A tyrosine on a strand, hemmed in by acidic side chains, was the most distinctive residue of the site on this target, a DUF2004 domain-containing protein from Clostridium. The surrounding helices and loops were also rich in aspartate and glutamate. The binder was a nanobody, numbered here sequentially along its chain. All structures were computed, and every effect on binding came from calculation rather than experiment.

Target sequence: MNKSGIIKFLNENELSDIQEIEYKEGLVLRFFYDFDDVELDGAKAYSNEESDYEEESAEWYSEFFLPYLNDTAIDNVTDIVDELNEEFGVETQFISYDIDSSNYSYNEFVAVFFEGDKKIDIDDVMDELGL

Starting nanobody: QVQLQESGGGLVQAGGSLRLSCAASGGTRRFRTMGWFRQAPGKEREFVAASIRRGGKTYYADSVRGRFTISRDNAKNTVYLEMNSLKPEDTAVYYCAARYRISPLLATELGYKFWGQGTQVTVSS

In silico complex, binder last:
Amino acid sequence: MNKSGIIKFLNENELSDIQEIEYKEGLVLRFFYDFDDVELDGAKAYSNEESDYEEESAEWYSEFFLPYLNDTAIDNVTDIVDELNEEFGVETQFISYDIDSSNYSYNEFVAVFFEGDKKIDIDDVMDELGL
Amino acid sequence: QVQLQESGGGLVQAGGSLRLSCAASGGTRRFRTMGWFRQAPGKEREFVAASIRRGGKTYYADSVRGRFTISRDNAKNTVYLEMNSLKPEDTAVYYCAARYRISPLLATELGYKFWGQGTQVTVSS
């Protein structure tokens, strides 16, 4: 498995602060998706159009704005890892953390990369690491 | 420097067909969103179609749905627009647009970061 190539690919696709987490098998990486102004503006526009709640209310954040941002990050990370899997001959599973209304400029991820004969489940990885 | 280059524009009779191409050069990254806009004389530039790499999803303006087909070649970082059943109202300069990320604003100019110089399409009656 080309660890340095995988990390470089993630960096080139604007995923930041990539950290390896020690695990018994596969490659486990923690990284961040940093939202840009277009994505933040899009989330705000969506939330104001689809919501009856007051802008920046607790419900506006929890039901519209933060889920929209989380979905935005997941969609991009999914496509990045699909491309990575094709290029490096690996499989990937990942999870995202929930985004906090007080700190929504980024979304945090943990991913496991493994070769196709190994069946690694990200949920098991997270449980075993206490994450 | 990333550059987008459109080709395939020209003059065609109403009911005819054209295929536009847009190739990206000068960069190493693939675009996750590529799309087409057009601007007729005296009008604002308007959305035509977009293609997202993930899942092969495509989106169209209502005025072209069923007549135009967007497709992409991810290996070449190239997007195509097949235009069928052309009408005089389709006469415009067609612009290629792109963004490295999946665009959250597919139908607006603000959702795209890179733009081509445009190619003229003229549909005669």

That tyrosine, the target's Y33, lay against the binder's R101 in CDR3, beside the target's E14, D36 and E39. Arginines from CDR1 and CDR2 gathered at a second acidic patch, around the target's helical D79 and E83. Each mutant was compared with the reference, meaning the best design up to that point.

The first mutant combined two CDR3 edits, I to K at position 102 and L to P at position 105. I102 had rested on the target's D75 and N76, and L105 on its V38 and G42. Predicted affinity fell sharply. No reliable bound structure emerged, so lost packing and a loop distorted by proline were both possible explanations.

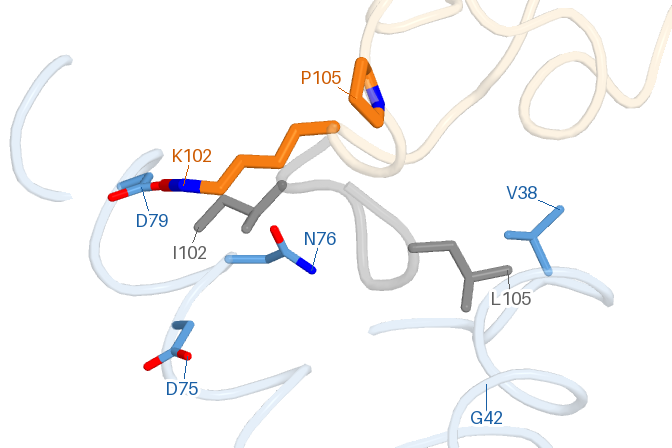
I to K at 102 and L to P at 105 near the target's V38, G42, D75 and N76, with old side chains gray, new ones orange and target residues blue. Only one of the repeated predictions is pictured each time, with dashes for its possible hydrogen bonds; the description keeps to bonds found in a majority of the models.

Also in CDR3, P to Q at position 104 came with G to A at position 111. The proline had lain against the target's V38 and E39, while the glycine only grazed V38. The pair was predicted to be tolerated. Q104 reached the target's Y68 and T72 and hydrogen-bonded to D75, perhaps offsetting the packing lost at V38. A111 stayed peripheral, and neither edit was kept.

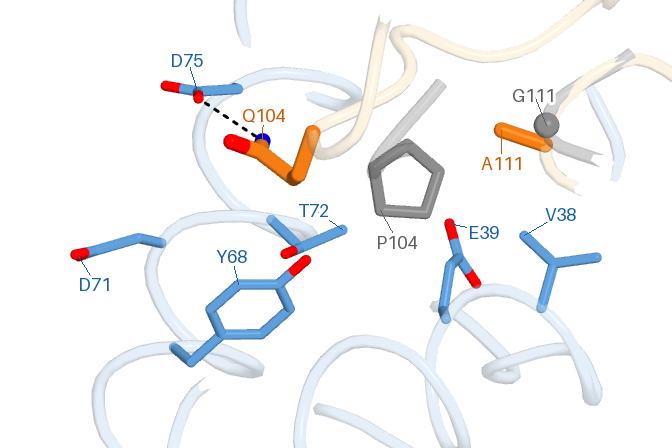
P to Q at 104 and G to A at 111, with the target's V38, E39, Y68, T72 and D75.

R to Q at position 101 replaced a side chain that salt-bridged the target's E14, D36 and E39 and hydrogen-bonded to Y33 and the D34 backbone. The predicted loss was large, and the mutant could not be placed with confidence. Neutral, shorter glutamine presumably could not hold that cluster of acids.

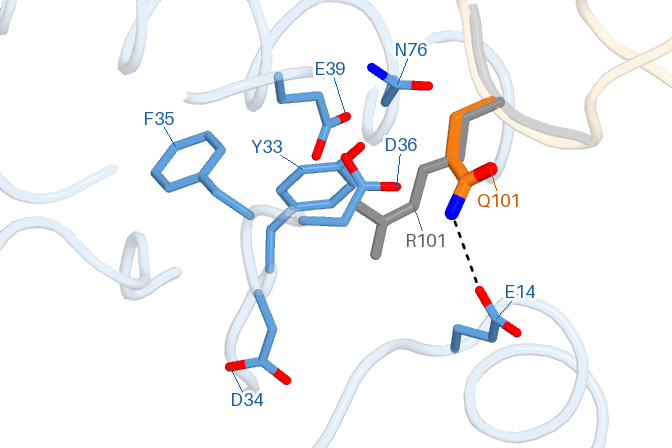
R to Q at 101, with the target's E14, Y33, D34, D36 and E39.

Another mutant paired P to S at position 104 with L to R at position 105, both residues having touched the target's V38. Computed binding hardly moved, and the reference stood. S104 hydrogen-bonded to the target's Y68 and R105 rested on G42, while the binder's R101 lost its bridge to D36. These changes may have cancelled.

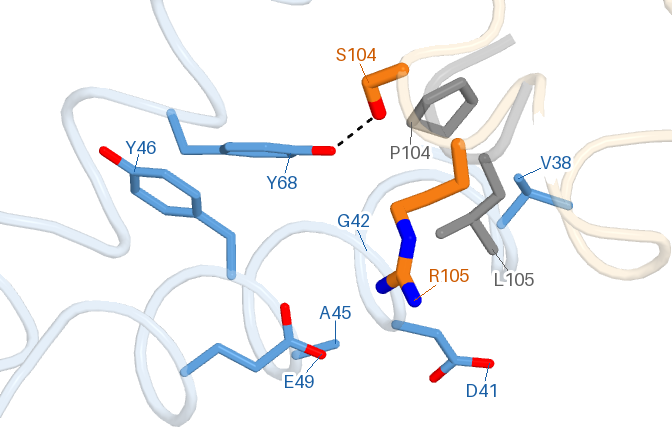
P to S at 104 and L to R at 105, with the target's V38, G42 and Y68.

In CDR2, R to S at position 54 replaced an arginine that lay on the target's T78 and D79 without forming a salt bridge. Predicted binding was stronger, and this mutant became the reference. S54 hydrogen-bonded to D79 through both side chain and backbone, and the binder's R53 shifted from D79 to E83. The small hydroxyl side chain probably let the loop settle closer to the helix.

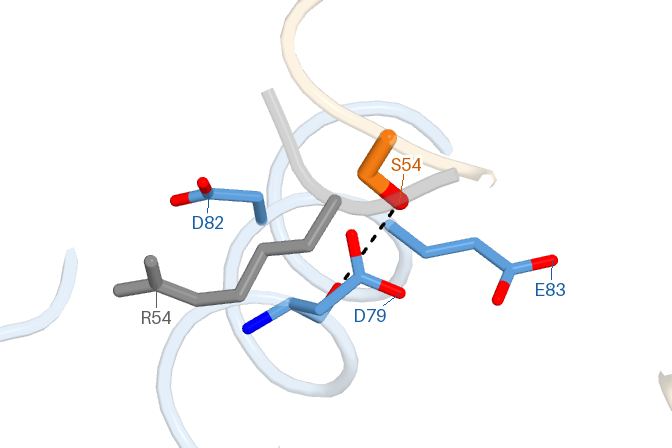
R to S at 54, with the old binder laid onto the new pose beside the target's D79, D82 and E83.

With S54 in place, R to S at position 53 was joined by P to K at position 104. R53 had salt-bridged the target's E83, and P104 now lay on Y68. Predicted affinity rose, and both edits were carried forward. S53 hydrogen-bonded to the target's D79, K104 stretched along Y68, D71 and T72, and the binder's R32 gained a bond to the D79 backbone. Either edit might have supplied the benefit.

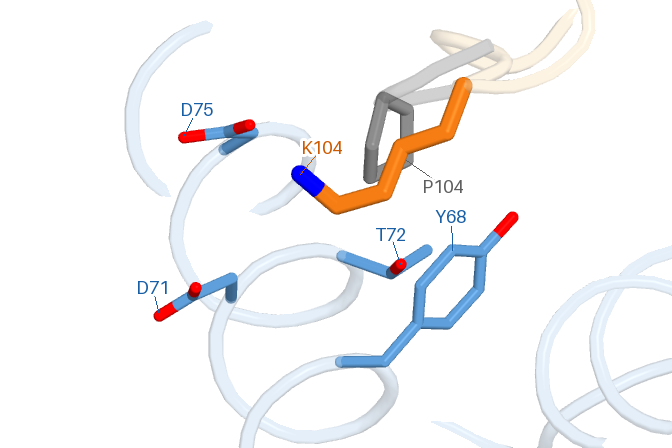
P to K at 104, with the target's Y68, D71, T72 and D75.

In CDR1, R to P at position 32 replaced a residue that bridged the target's D79 and E83, lay on I80 and hydrogen-bonded to N13. This was predicted to be severely damaging, and no dependable pose was found. Proline offered neither charge nor hydrogen-bond donors, and may also have bent the loop.

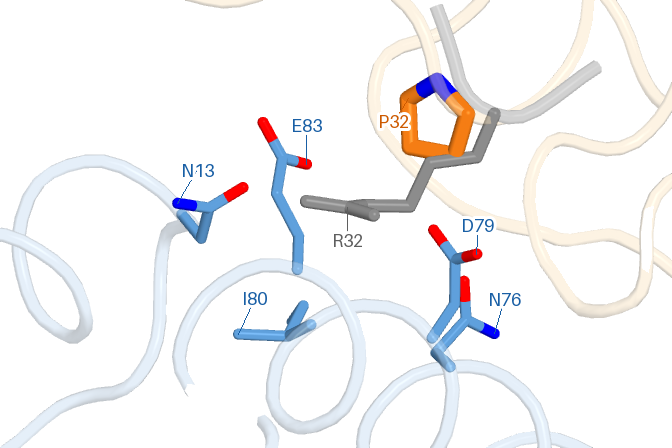
R to P at 32, with the target's N13, D79, I80 and E83.

R to K at position 101 was combined with I to G at position 102. R101 had occupied the acidic cluster around the target's Y33, and I102 had covered D75, N76 and D79. Computed binding went down steeply. K101 still bridged E39 but lost E14 and the hydrogen bond to Y33, while G102 kept only a backbone bond to N76. Both losses plausibly mattered.

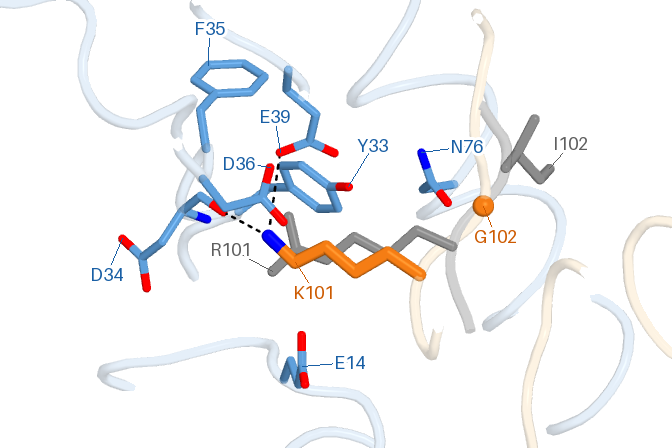
R to K at 101 and I to G at 102, with the target's E14, Y33, D34, E39 and N76.

R to Y at position 32 came with L to R at position 105. R32 had tied the target's N13 to the D79 helix, whereas L105 by now only brushed V38, G42 and Y68. Predicted binding was far weaker, with no trustworthy pose. Since R105 had been tolerated in an earlier pair, the bulky, uncharged tyrosine was the likelier cause.

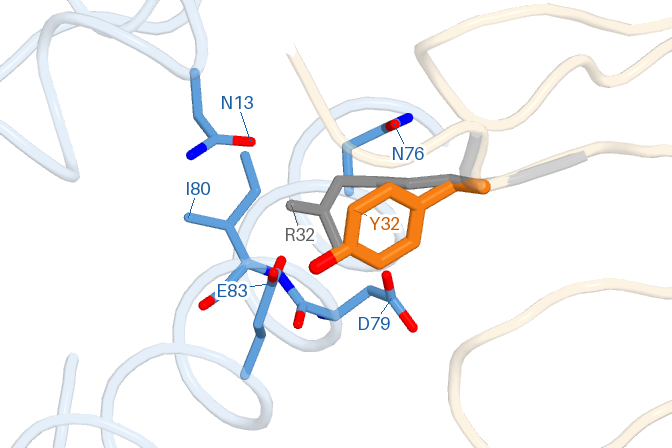
R to Y at 32, with the mutant laid onto the earlier design's pose near the target's N13, D79, I80 and E83.

I to T at position 52 altered a CDR2 residue with no lasting target contact. Predicted affinity was essentially unchanged, and the edit was not retained. Threonine also stayed clear of the target, which probably explained the indifference.

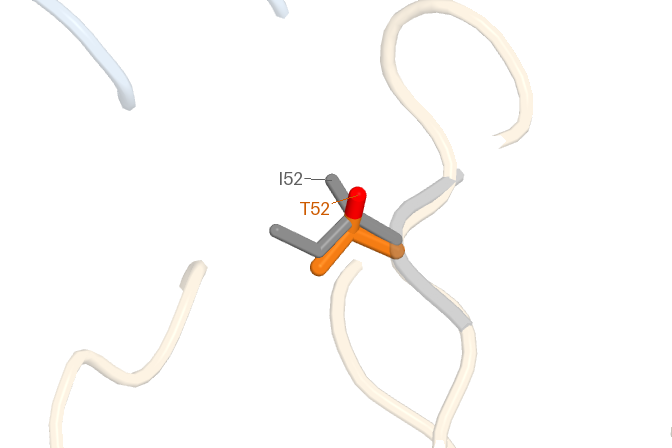
I to T at 52, with no target residue close enough to be drawn.

R to D at position 30 in CDR1 was paired with S to R at position 53. R30 had salt-bridged the target's E83, and S53 had hydrogen-bonded to D79. A large predicted loss followed. R53 formed its own bridge to E83, but D30 put a negative charge beside that same glutamate. Repulsion probably contributed, though the pair did not separate it from the loss of S53.

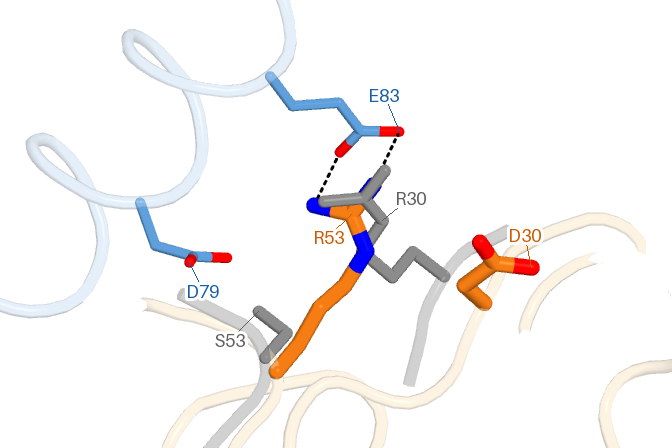
R to D at 30 and S to R at 53, with the target's D79 and E83.

In CDR3, R to N at position 99 accompanied L to N at position 105. R99 had bridged the target's D36 and E39, while L105 had been marginal. The combination was predicted to be tolerated and was not adopted. N99 made no stable contact and N105 remained at the edge, but the binder's K113 picked up D36, perhaps compensating.

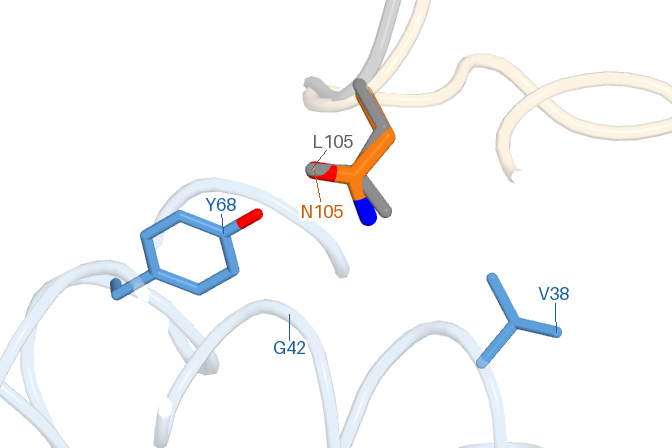
L to N at 105, with the target's V38, G42 and Y68.

R to A at position 99 was then combined with S to Y at position 103. R99 had held the same two acids, and S103 had made no consistent contact. The pair was predicted to be advantageous and became the reference. A99 stayed off the target, while Y103 lay across its D36, V38 and E39 and hydrogen-bonded to D36. Elsewhere, the binder's S54 gained a bond to D82. The ring's added surface was a plausible source of the gain, although neither edit was tested alone.

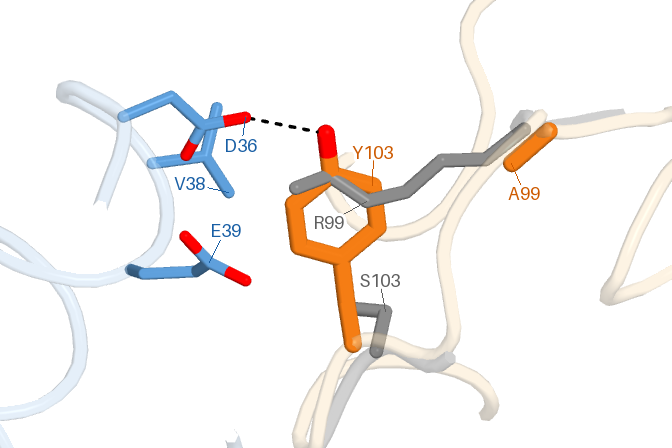
R to A at 99 and S to Y at 103, with the target's D36, V38 and E39.

S to V at position 53 came with R to K at position 101. The serine had bonded to the target's D79, and the arginine to the cluster around Y33. Predicted affinity dropped substantially. V53 merely rested on E83. K101 bridged D36 and E39 but again missed E14 and the Y33 hydrogen bond, suggesting that one amino group could not replace arginine's broad guanidinium, though valine may have shared the blame.

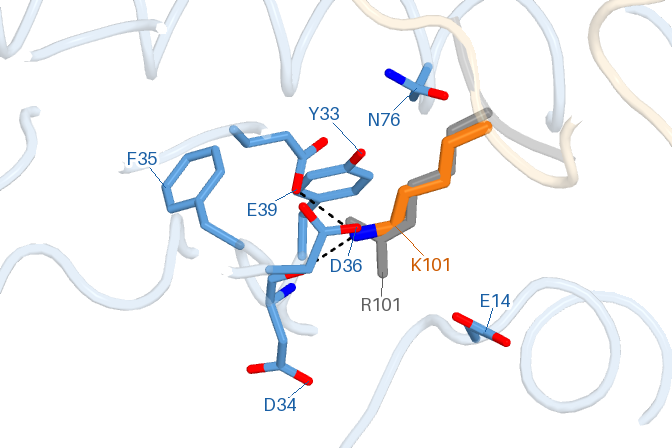
R to K at 101, with the target's E14, Y33, D34, D36 and E39.

R to K at position 32 was paired with L to G at position 110 in CDR3. R32 had bridged the target's D79 and E83, while L110 only skimmed V38. Computed binding went down heavily. K32 kept its N13 hydrogen bond and its packing but formed neither salt bridge, so arginine's geometry seemed to matter beyond its charge. G110 remained peripheral, though it could have loosened the loop.

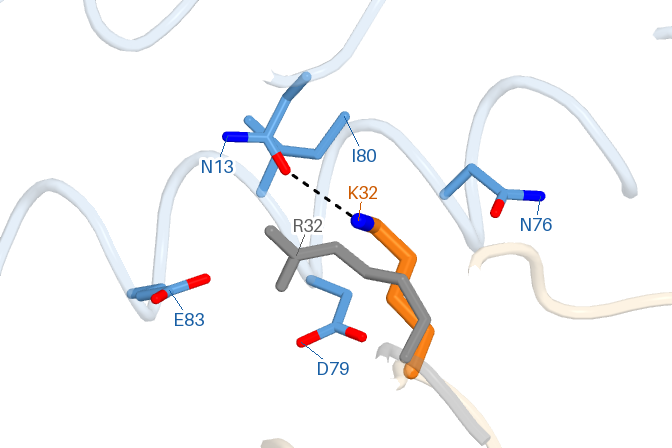
R to K at 32, with the target's N13, D79, I80 and E83.

S to R at position 53, made alone, replaced the serine bonded to the target's D79. Predicted binding was weaker. R53 bridged D79 and E86 and lay on E83, so the contacts did not explain the decline. The comparison nevertheless favored serine here.

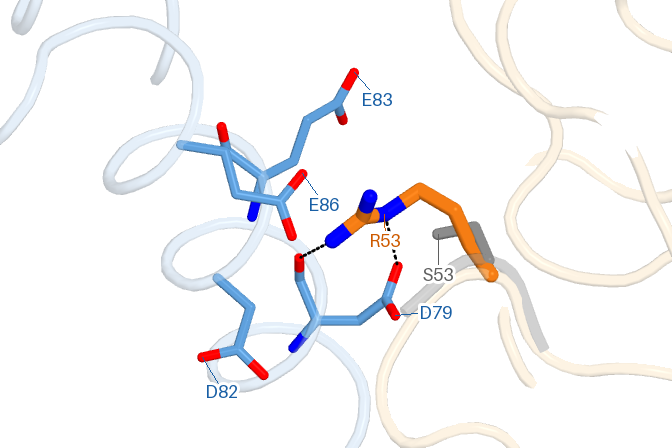
S to R at 53, with the target's D79, D82, E83 and E86.

Y to E at position 103 replaced the ring covering the target's D36, V38 and E39. The edit was predicted to be strongly damaging. E103 lost that packing and placed a carboxylate near D36, which probably added repulsion.

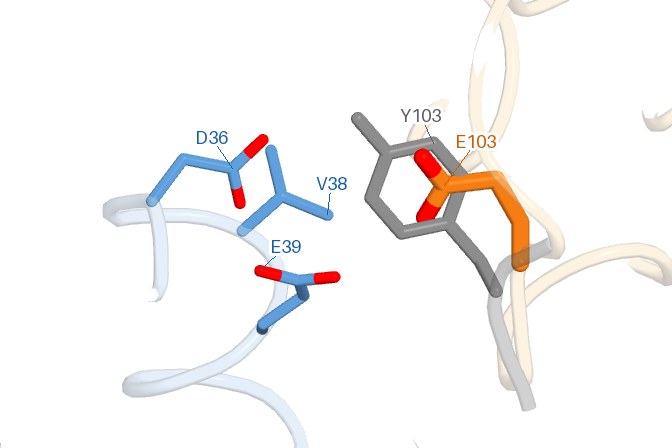
Y to E at 103, with the target's D36, V38 and E39.

S to G at position 54 was combined with I to S at position 102. S54 had hydrogen-bonded to the target's D79 and D82, and I102 had lain on N76 and D79. Predicted affinity fell a long way. G54 scarcely reached the helix, S102 kept only its backbone bond to N76, and the binder's R32 lost its D79 bridge. Trimming both side chains probably disrupted the network around that aspartate.

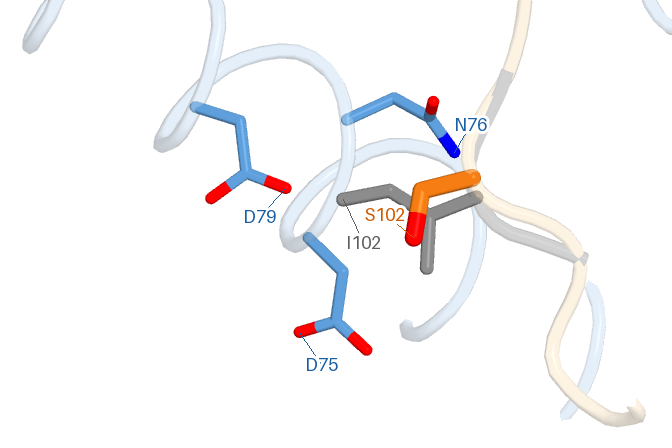
I to S at 102, with the target's D75, N76 and D79.

The best design overall carried R to S at positions 53 and 54, R to A at position 99, S to Y at position 103 and P to K at position 104. Its interface was modelled with confidence, and its predicted binding was far stronger than that of the start.

Final nanobody: QVQLQESGGGLVQAGGSLRLSCAASGGTRRFRTMGWFRQAPGKEREFVAASISSGGKTYYADSVRGRFTISRDNAKNTVYLEMNSLKPEDTAVYYCAAAYRIYKLLATELGYKFWGQGTQVTVSS

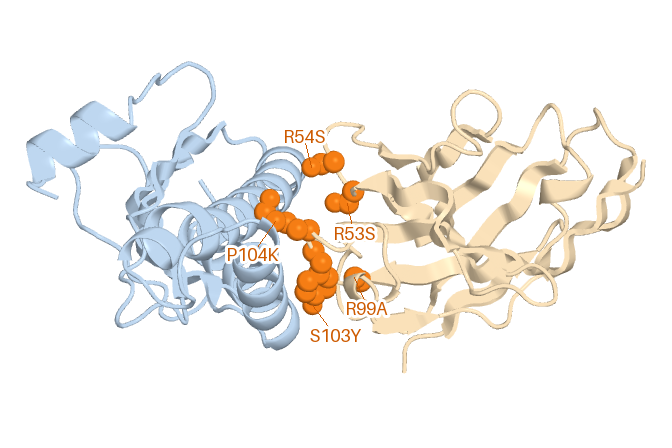
The final complex, with the target pale blue, the binder pale orange and side chains that differ from the start as orange spheres.

The predictions favored two arginine anchors on the binder: R101 among the target's E14, Y33, D36 and E39, and R32 between its N13, D79 and E83. Every mutant replacing either brought a large predicted loss, including those with lysine, although the lysines always came with another edit. They also favored small hydroxyl side chains at binder positions 53 and 54, facing the target's D79, and tyrosine at 103, over D36 and V38. The binder's I102 against N76 and R30 against E83 looked worth keeping, on the evidence of paired edits only. Binder positions 52, 99, 104 and 105 accepted some variety.

The predictions disfavored acidic side chains beside the target's D36 or E83. Yet positive charge was not favored everywhere, since the best design had shed three arginines. On this acidic surface, the models preferred arginine where it could engage several partners at once, with close-fitting neutral side chains around it.